Q: The target is a GYD domain-containing protein, and the starting design is a 91-residue minibinder.

Target: MEVRAVATYITLLNWTEQGVRAYKDTTKRSQDFAAALSKLGARLVDIYWTVGPYDLVCVVEAPDDETATAASLQLSGAGNVRTTTLRAFGGEEMRRILAKAAG

Starting design: GSKLKQYTIKKDGLRLGLDIVEEKDSAEVFAFAYEKESDDEDGPWLLFDFIGVKLKKKEAKKFIKKLKKYIKKADKEKIIKLMEKVEKANQ

Predicted structure:
């Protein structure tokens, strides 16, 4: 039992050729991904299918970078998406960051 | 197919996450127990316990109900005891 400060990640996704050809599976794949995250000790907070430069956006909460990276590898390894991941800070976290910057 | 349900409940500096994958005869329940790092409302959440177990539906329902009861009372010790008991019983 370890105590870990959870972090928020925003994952931007583009479908691969394989992923877009199997687009009808996308909501099932998202449920499988959410369960896989839970199994790793992370949580899918939110997911959106988007129109624009990315095909999906996920919000993920994980206890550390290793867990978030393992989740990305599992997801990308299935061959349906490529990911770009951002470490994100909520308003509460941002207030703490601002306090630190103020000295 | 499986269905995922997610719950998040906060009380007095504690947070419980429940991610439930329901199947025909069972449910896989992932329970996440967090606390605030400090008395500061703006502090990060610390994950202090996490389990994943596959339970028969009646057992899953009982486990979830007890966890919800304990989080509403902000009873960290009972949450830990229940999660560890259920994990050991289902190894």
């Amino acid at each position: 039992m370890e105590v870990r400060a959870v972090a928020t990640y925003i994952t931007l996704l583009n479908w691969t050729e394989q992923g877009v050809r199997a687009y009808k599976d996308t909501t099932k794949r998202s449920q499988d991904f959410a369960a896989a995250l839970s199994k790793l000790g992370a949580r899918l907070v939110d997911i959106y299918w988007t129109v624009g430069p990315y095909d999906l956006v996920c919000v993920v909460e994980a206890p550390d970078d290793e867990t978030a990276t393992a989740a990305s590898l599992q997801l990308s390894g299935a061959g349906n998406v490529r990911t770009t991941t951002l470490r994100a800070f909520g308003g509460e976290e941002m207030r703490r960051i601002l306090a630190k910057a103020a000295g | 197919g499986s269905k995922l349900k997610q719950y998040t409940i906060k009380k007095d500096g504690l947070r419980l996450g429940l991610d439930i994958v329901e199947e025909k005869d069972s449910a896989e329940v992932f329970a996440f127990a967090y606390e605030k790092e400090s008395d500061d409302e703006d502090g990060p959440w610390l994950l202090f316990d996490f389990i994943g177990v596959k339970l028969k539906k009646k057992e899953a329902k009982k486990f979830i109900k007890k966890l919800k009861k304990y989080i509403k009372k902000a009873d960290k010790e009972k949450i830990i005891k229940l999660m560890e008991k259920v994990e050991k019983a289902n190894q």

How does the binder sit?

A: Its fourth strand pairs with the target backbone, W45 with target V6 and L47 with target R4. Binder F30 and F32 lie against a helix end and the adjoining turn, around target S38. Binder R15 and D19 form salt bridges with target E61 and R43, respectively, and a binder loop meets the target helix carrying E92, R95 and R96. All structures and changes in binding described here are computed predictions, unconfirmed by measurement.

Q: What does L4F, in the binder's first strand, do in the first trial?

A: It comes out ahead in the prediction and becomes the current lead. Leucine touches target A34, while phenylalanine reaches A35 too, probably covering this small nonpolar patch better. Elsewhere, binder E37 gains a salt bridge with target R96, and binder Q6 and L47 settle against target R43 and M1.

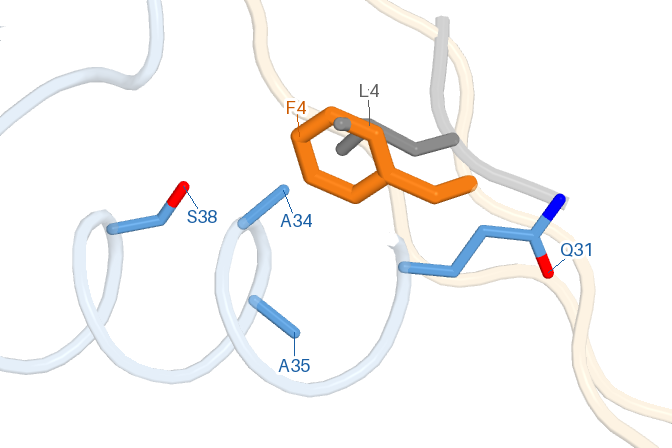
L4F near target Q31, A34, A35 and S38, with the old side chain gray, the new one orange and target residues blue. Only one of the repeated predictions is pictured each time, with dashes for its possible hydrogen bonds; some don't hold up in repeat predictions, and the text doesn't count them.

Q: And F4R at the same position?

A: It is far inferior by the score, so F4 stays. Arginine hydrogen-bonds to the backbone of target L44 but gives up the packing against A34 and A35, and binder D19 loses hold of target S38. The polar bond seems a poor substitute for the ring's fit.

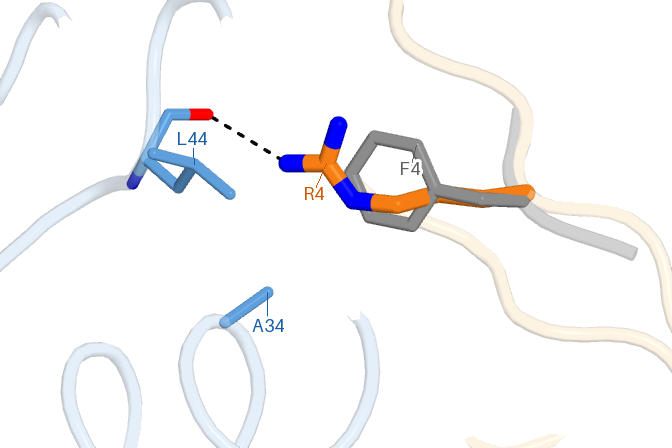
F4R with target A34 and L44, the old binder overlaid on the new pose.

Q: How does R15W, in the second strand, fare?

A: It comes out far behind in the prediction. Tryptophan rests against target E61 but cannot form arginine's salt bridge, which suggests that charge matters more here than bulk. The bridge from binder E37 to target R96 also disappears.

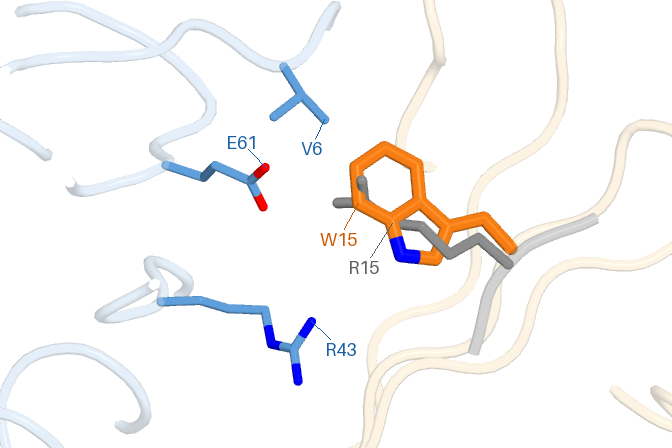
R15W beside target V6, R43 and E61.

Q: What about R15T/D19P, both in that strand?

A: The pair is far inferior by the score. It removes the side chains that bridge to target E61 and R43, and the binder can no longer be placed reliably, so its new contacts are unknown. Proline may also distort the strand, but neither substitution can be blamed alone.

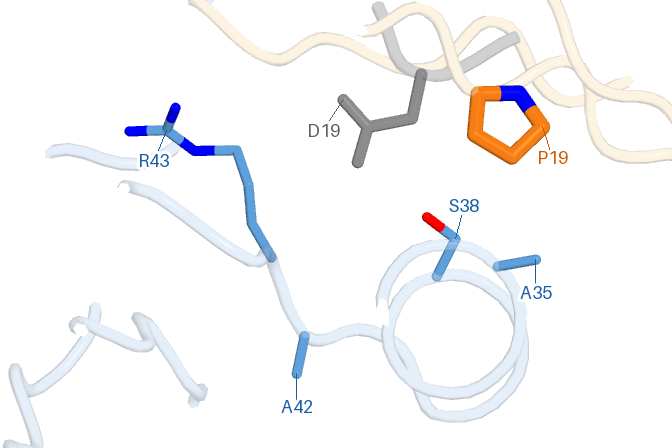
D19P with target A35, S38, A42 and R43.

Q: What happens with F30R, in the third strand?

A: In the prediction it falls far behind. Arginine still lies against target S38 and K39, and adds hydrogen bonds to that serine and the A35 backbone. However, binder D19 loses its own bond to target S38, so the arginine may be displacing a useful interaction while packing less well than a ring.

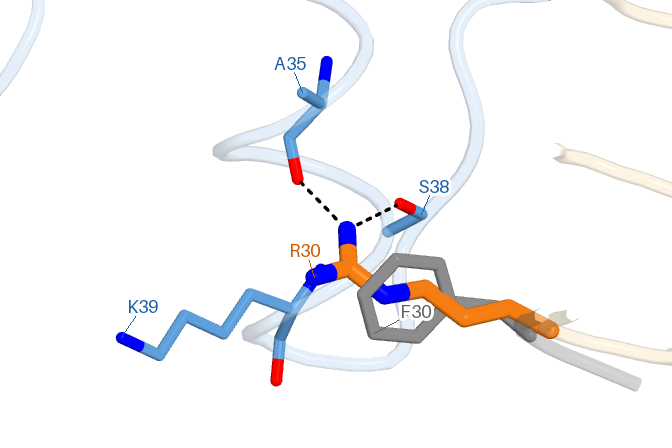
F30R beside target A35, S38 and K39.

Q: And S38N/D40E, in the binder's loop?

A: This pair is superior by the score and joins F4 in the current lead. Neither old residue has a lasting target contact. Now binder N38 grazes target E92 and R96, while the longer E40 forms a salt bridge with target R95, despite lying against the negatively charged E92. Binder D42 also gains a hydrogen bond to the backbone of target E92. A more closely engaged loop is the likely reason, though the credit cannot be divided.

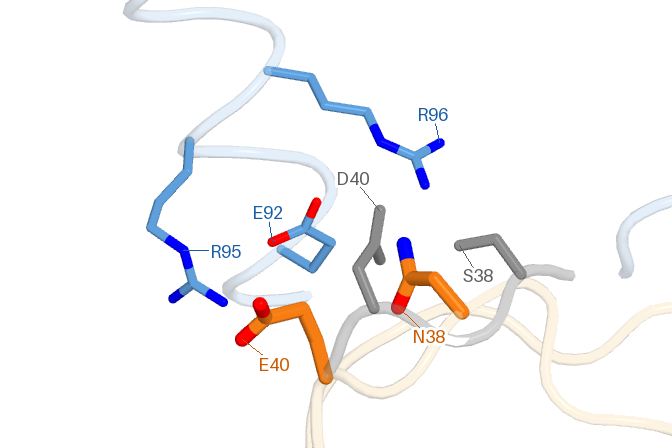
S38N/D40E with target E92, R95 and R96, the old binder overlaid on the new pose.

Q: What does S2G do near the binder's N-terminus?

A: It is about level by the score and is not kept. Serine and glycine both only brush target K28, so little seems to be at stake.

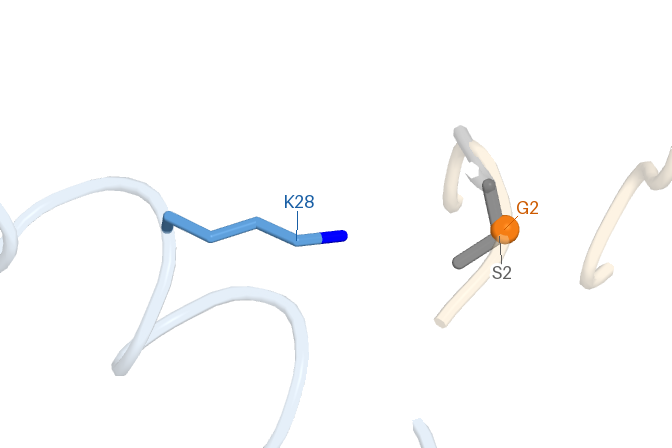
S2G near target K28.

Q: How about F32Q, in the third strand?

A: That trial comes out far behind in the prediction. Phenylalanine spreads across target S38, G41, A42 and R43, whereas glutamine offers just a hydrogen bond to R43. This turn appears to need a broad nonpolar face against it.

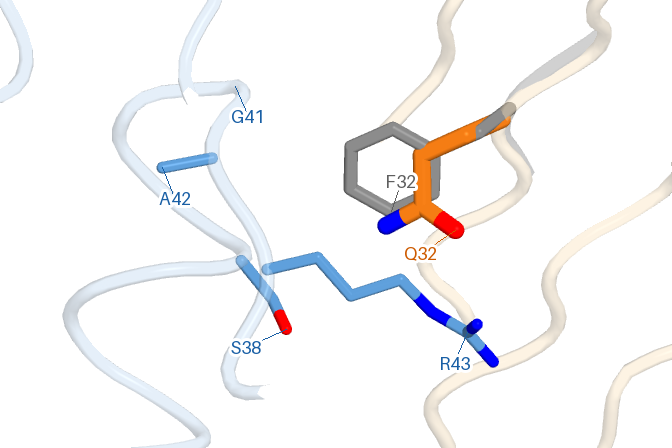
F32Q with target S38, G41, A42 and R43.

Q: What comes of P44V/E59K?

A: It comes out ahead in the prediction, and both substitutions enter the current lead. Just before the fourth strand, proline touches target E92 and R96, while valine lies against target A5 and E93. Binder N38 gains a hydrogen bond to target E92, and binder E40 stops pressing on that like charge. Position 59, in a binder helix, has no stable target contact either way. Valine is thus the likelier contributor, but no trial separates them.

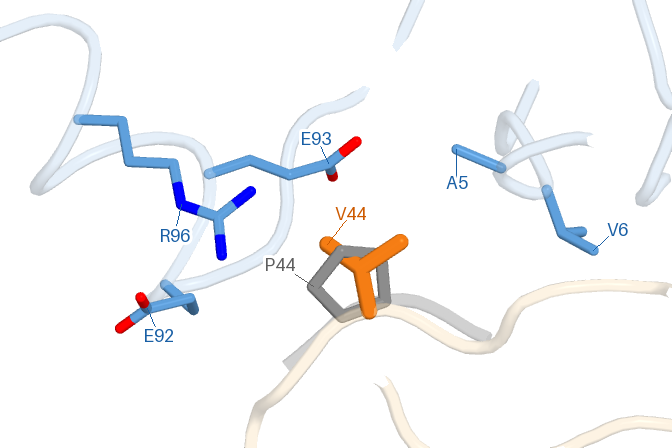
P44V among target A5, V6, E92, E93 and R96.

Q: And F48P, in the fourth strand?

A: By the score it is far inferior. Phenylalanine only skims target M1 and V3, so losing that contact hardly explains the result. Proline lacks a backbone NH and may bend the strand that pairs with the target. Binder N38 and D42 also lose their hydrogen bonds to target E92.

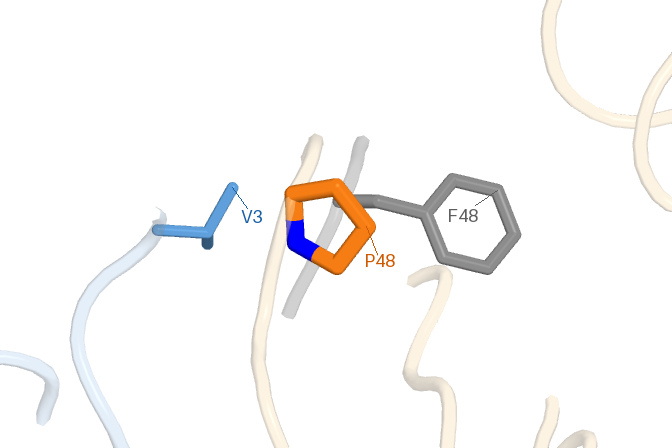
F48P near target V3.

Q: Where does E40D/L46S land?

A: Behind the current lead in the prediction. Binder D40 forms a salt bridge with target R95, where E40 sits near the like-charged E92. In the fourth strand, though, leucine's packing against target V3 and A5 gives way to serine's faint contacts. That loss plausibly outweighs the better charge pairing.

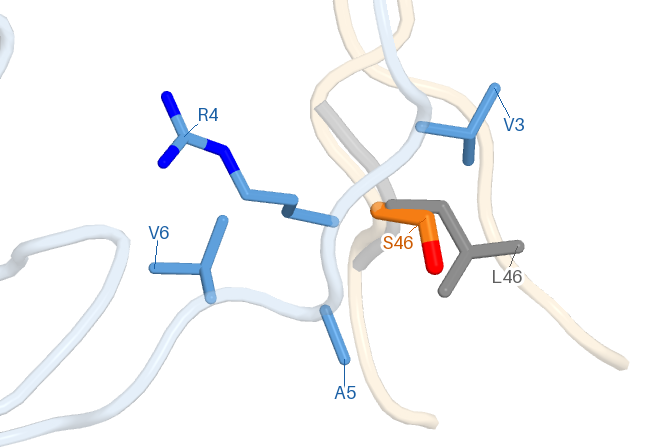
L46S beside target V3, R4, A5 and V6.

Q: What about F30L/F48Y?

A: The prediction puts it about even, and the current lead stands. Leucine covers target S38 and K39 as phenylalanine does, and tyrosine keeps the same glancing contact with target M1 and V3. Binder position 30 apparently can do without an aromatic ring.

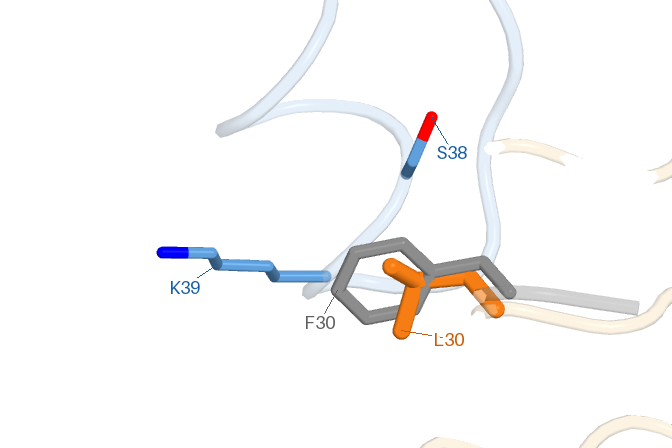
F30L against target S38 and K39.

Q: How does R15N do?

A: It is far inferior by the score. Short, neutral asparagine loses the salt bridge to target E61 and finds no other steady partner, while binder N38 loses its bond to target E92. As with tryptophan, the missing charge pair is the likely cause.

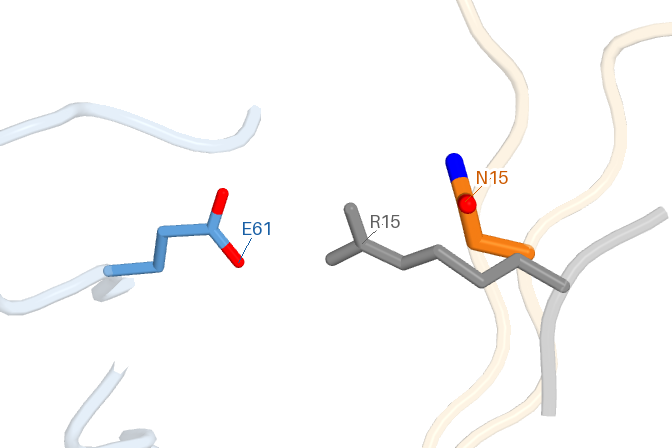
R15N near target E61.

Q: And R15E/G17Y, in the second strand?

A: This comes out far behind in the prediction, with no dependable binding arrangement. Glutamate would face target E61 with a like charge, and tyrosine might crowd target R43, which the glycine only just reaches. Both explanations are inferred from the old contacts.

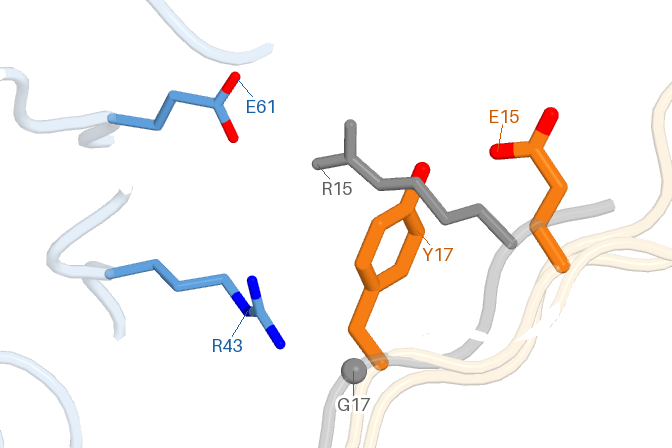
R15E/G17Y with target R43 and E61.

Q: What does N38H/L47K do?

A: It is inferior by the score. Histidine loses asparagine's hydrogen bond to target E92. Lysine preserves the backbone pairing with target R4 but loses leucine's packing against target M1. Either loss could contribute.

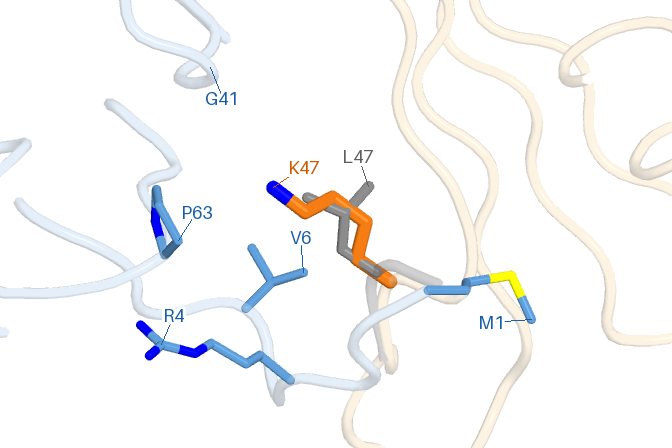
L47K with target M1, R4, V6, G41 and P63.

Q: How does F4E/R15Q compare?

A: It ends up far behind in the prediction. In the current lead, F4 covers target Q31, A34 and A35. Glutamate keeps the packing only at A34, and hydrogen-bonds to target S38 and the A35 backbone. Glutamine loses the bridge to target E61. Since other replacements of binder R15 fare badly alone, glutamate's share is unclear.

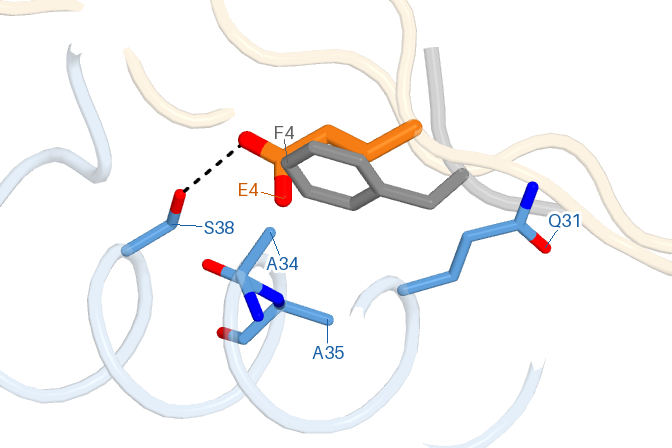
F4E beside target Q31, A34, A35 and S38.

Q: And F4Y/G17A?

A: The score ranks it far inferior. Tyrosine keeps target Q31 and A34 but loses A35. Alanine presses on target R43, which loses its contacts with binder Q6, Y7 and T8. Even an added methyl group may disturb that network, though tyrosine's hydroxyl could also be responsible.

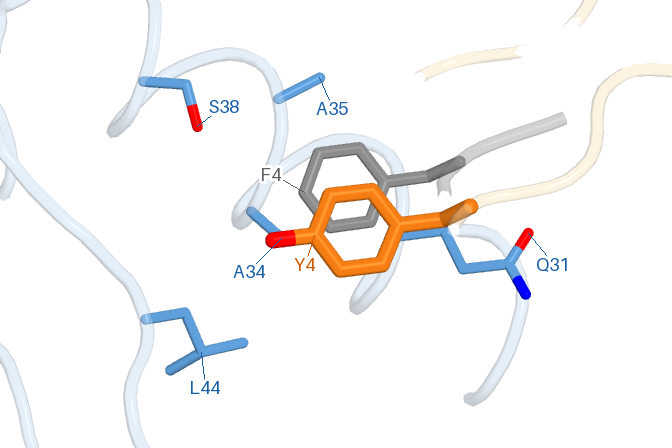
F4Y with target Q31, A34, A35, S38 and L44.

Q: What happens with E37Q/F50N?

A: It comes out behind in the prediction. In the binder's loop, glutamine reduces the salt bridge with target R96 to a hydrogen bond. In the fourth strand, asparagine scarcely reaches target G41, where phenylalanine rests. Both contacts look weaker, and their effects cannot be separated.

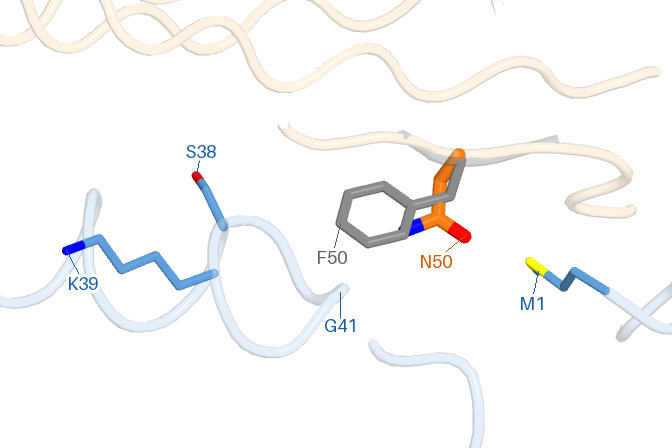
F50N near target M1, S38, K39 and G41.

Q: How about F30Y/N38S?

A: It roughly ties by the score and is not carried forward. Tyrosine preserves the packing against target S38 and K39. Serine at binder position 38 loses the hydrogen bond to target E92, which suggests that this bond is dispensable, at least in this pairing.

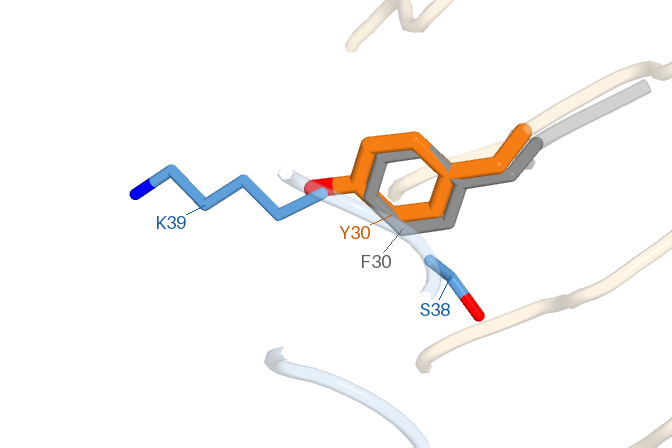
F30Y against target S38 and K39.

Q: Which design is best overall?

A: The one carrying L4F/S38N/D40E/P44V/E59K. It is far superior to the start by the score, and its interface is predicted with confidence.

Final design: GSKFKQYTIKKDGLRLGLDIVEEKDSAEVFAFAYEKENDEEDGVWLLFDFIGVKLKKKKAKKFIKKLKKYIKKADKEKIIKLMEKVEKANQ

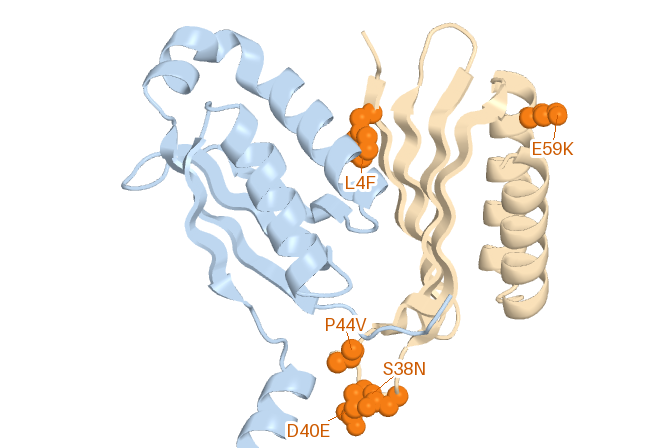
The whole final complex, with the target pale blue, the binder pale orange and the side chains that differ from the start as orange spheres.

Q: What does this target want from a binder?

A: The predictions favor a strand paired with the backbone of target R4 and V6, supported by nonpolar side chains: binder V44, L46, L47 and F50. They favor phenylalanine at binder position 4, over target A34 and A35, and at position 32, over the turn at target G41. Binder position 30 appears to accept phenylalanine, leucine or tyrosine, but not arginine.

Around that packing, they favor binder R15 opposite target E61, since every variant lacking it falls far behind. The best design also keeps binder Q6, Y7, T8 and D19 around target R43, with G17 leaving room, and sets loop acids E37 and D42 against target R96 and R95.

The predictions argue against proline within the contacting strands, and against trading nonpolar packing for polar side chains, even when those make new hydrogen bonds.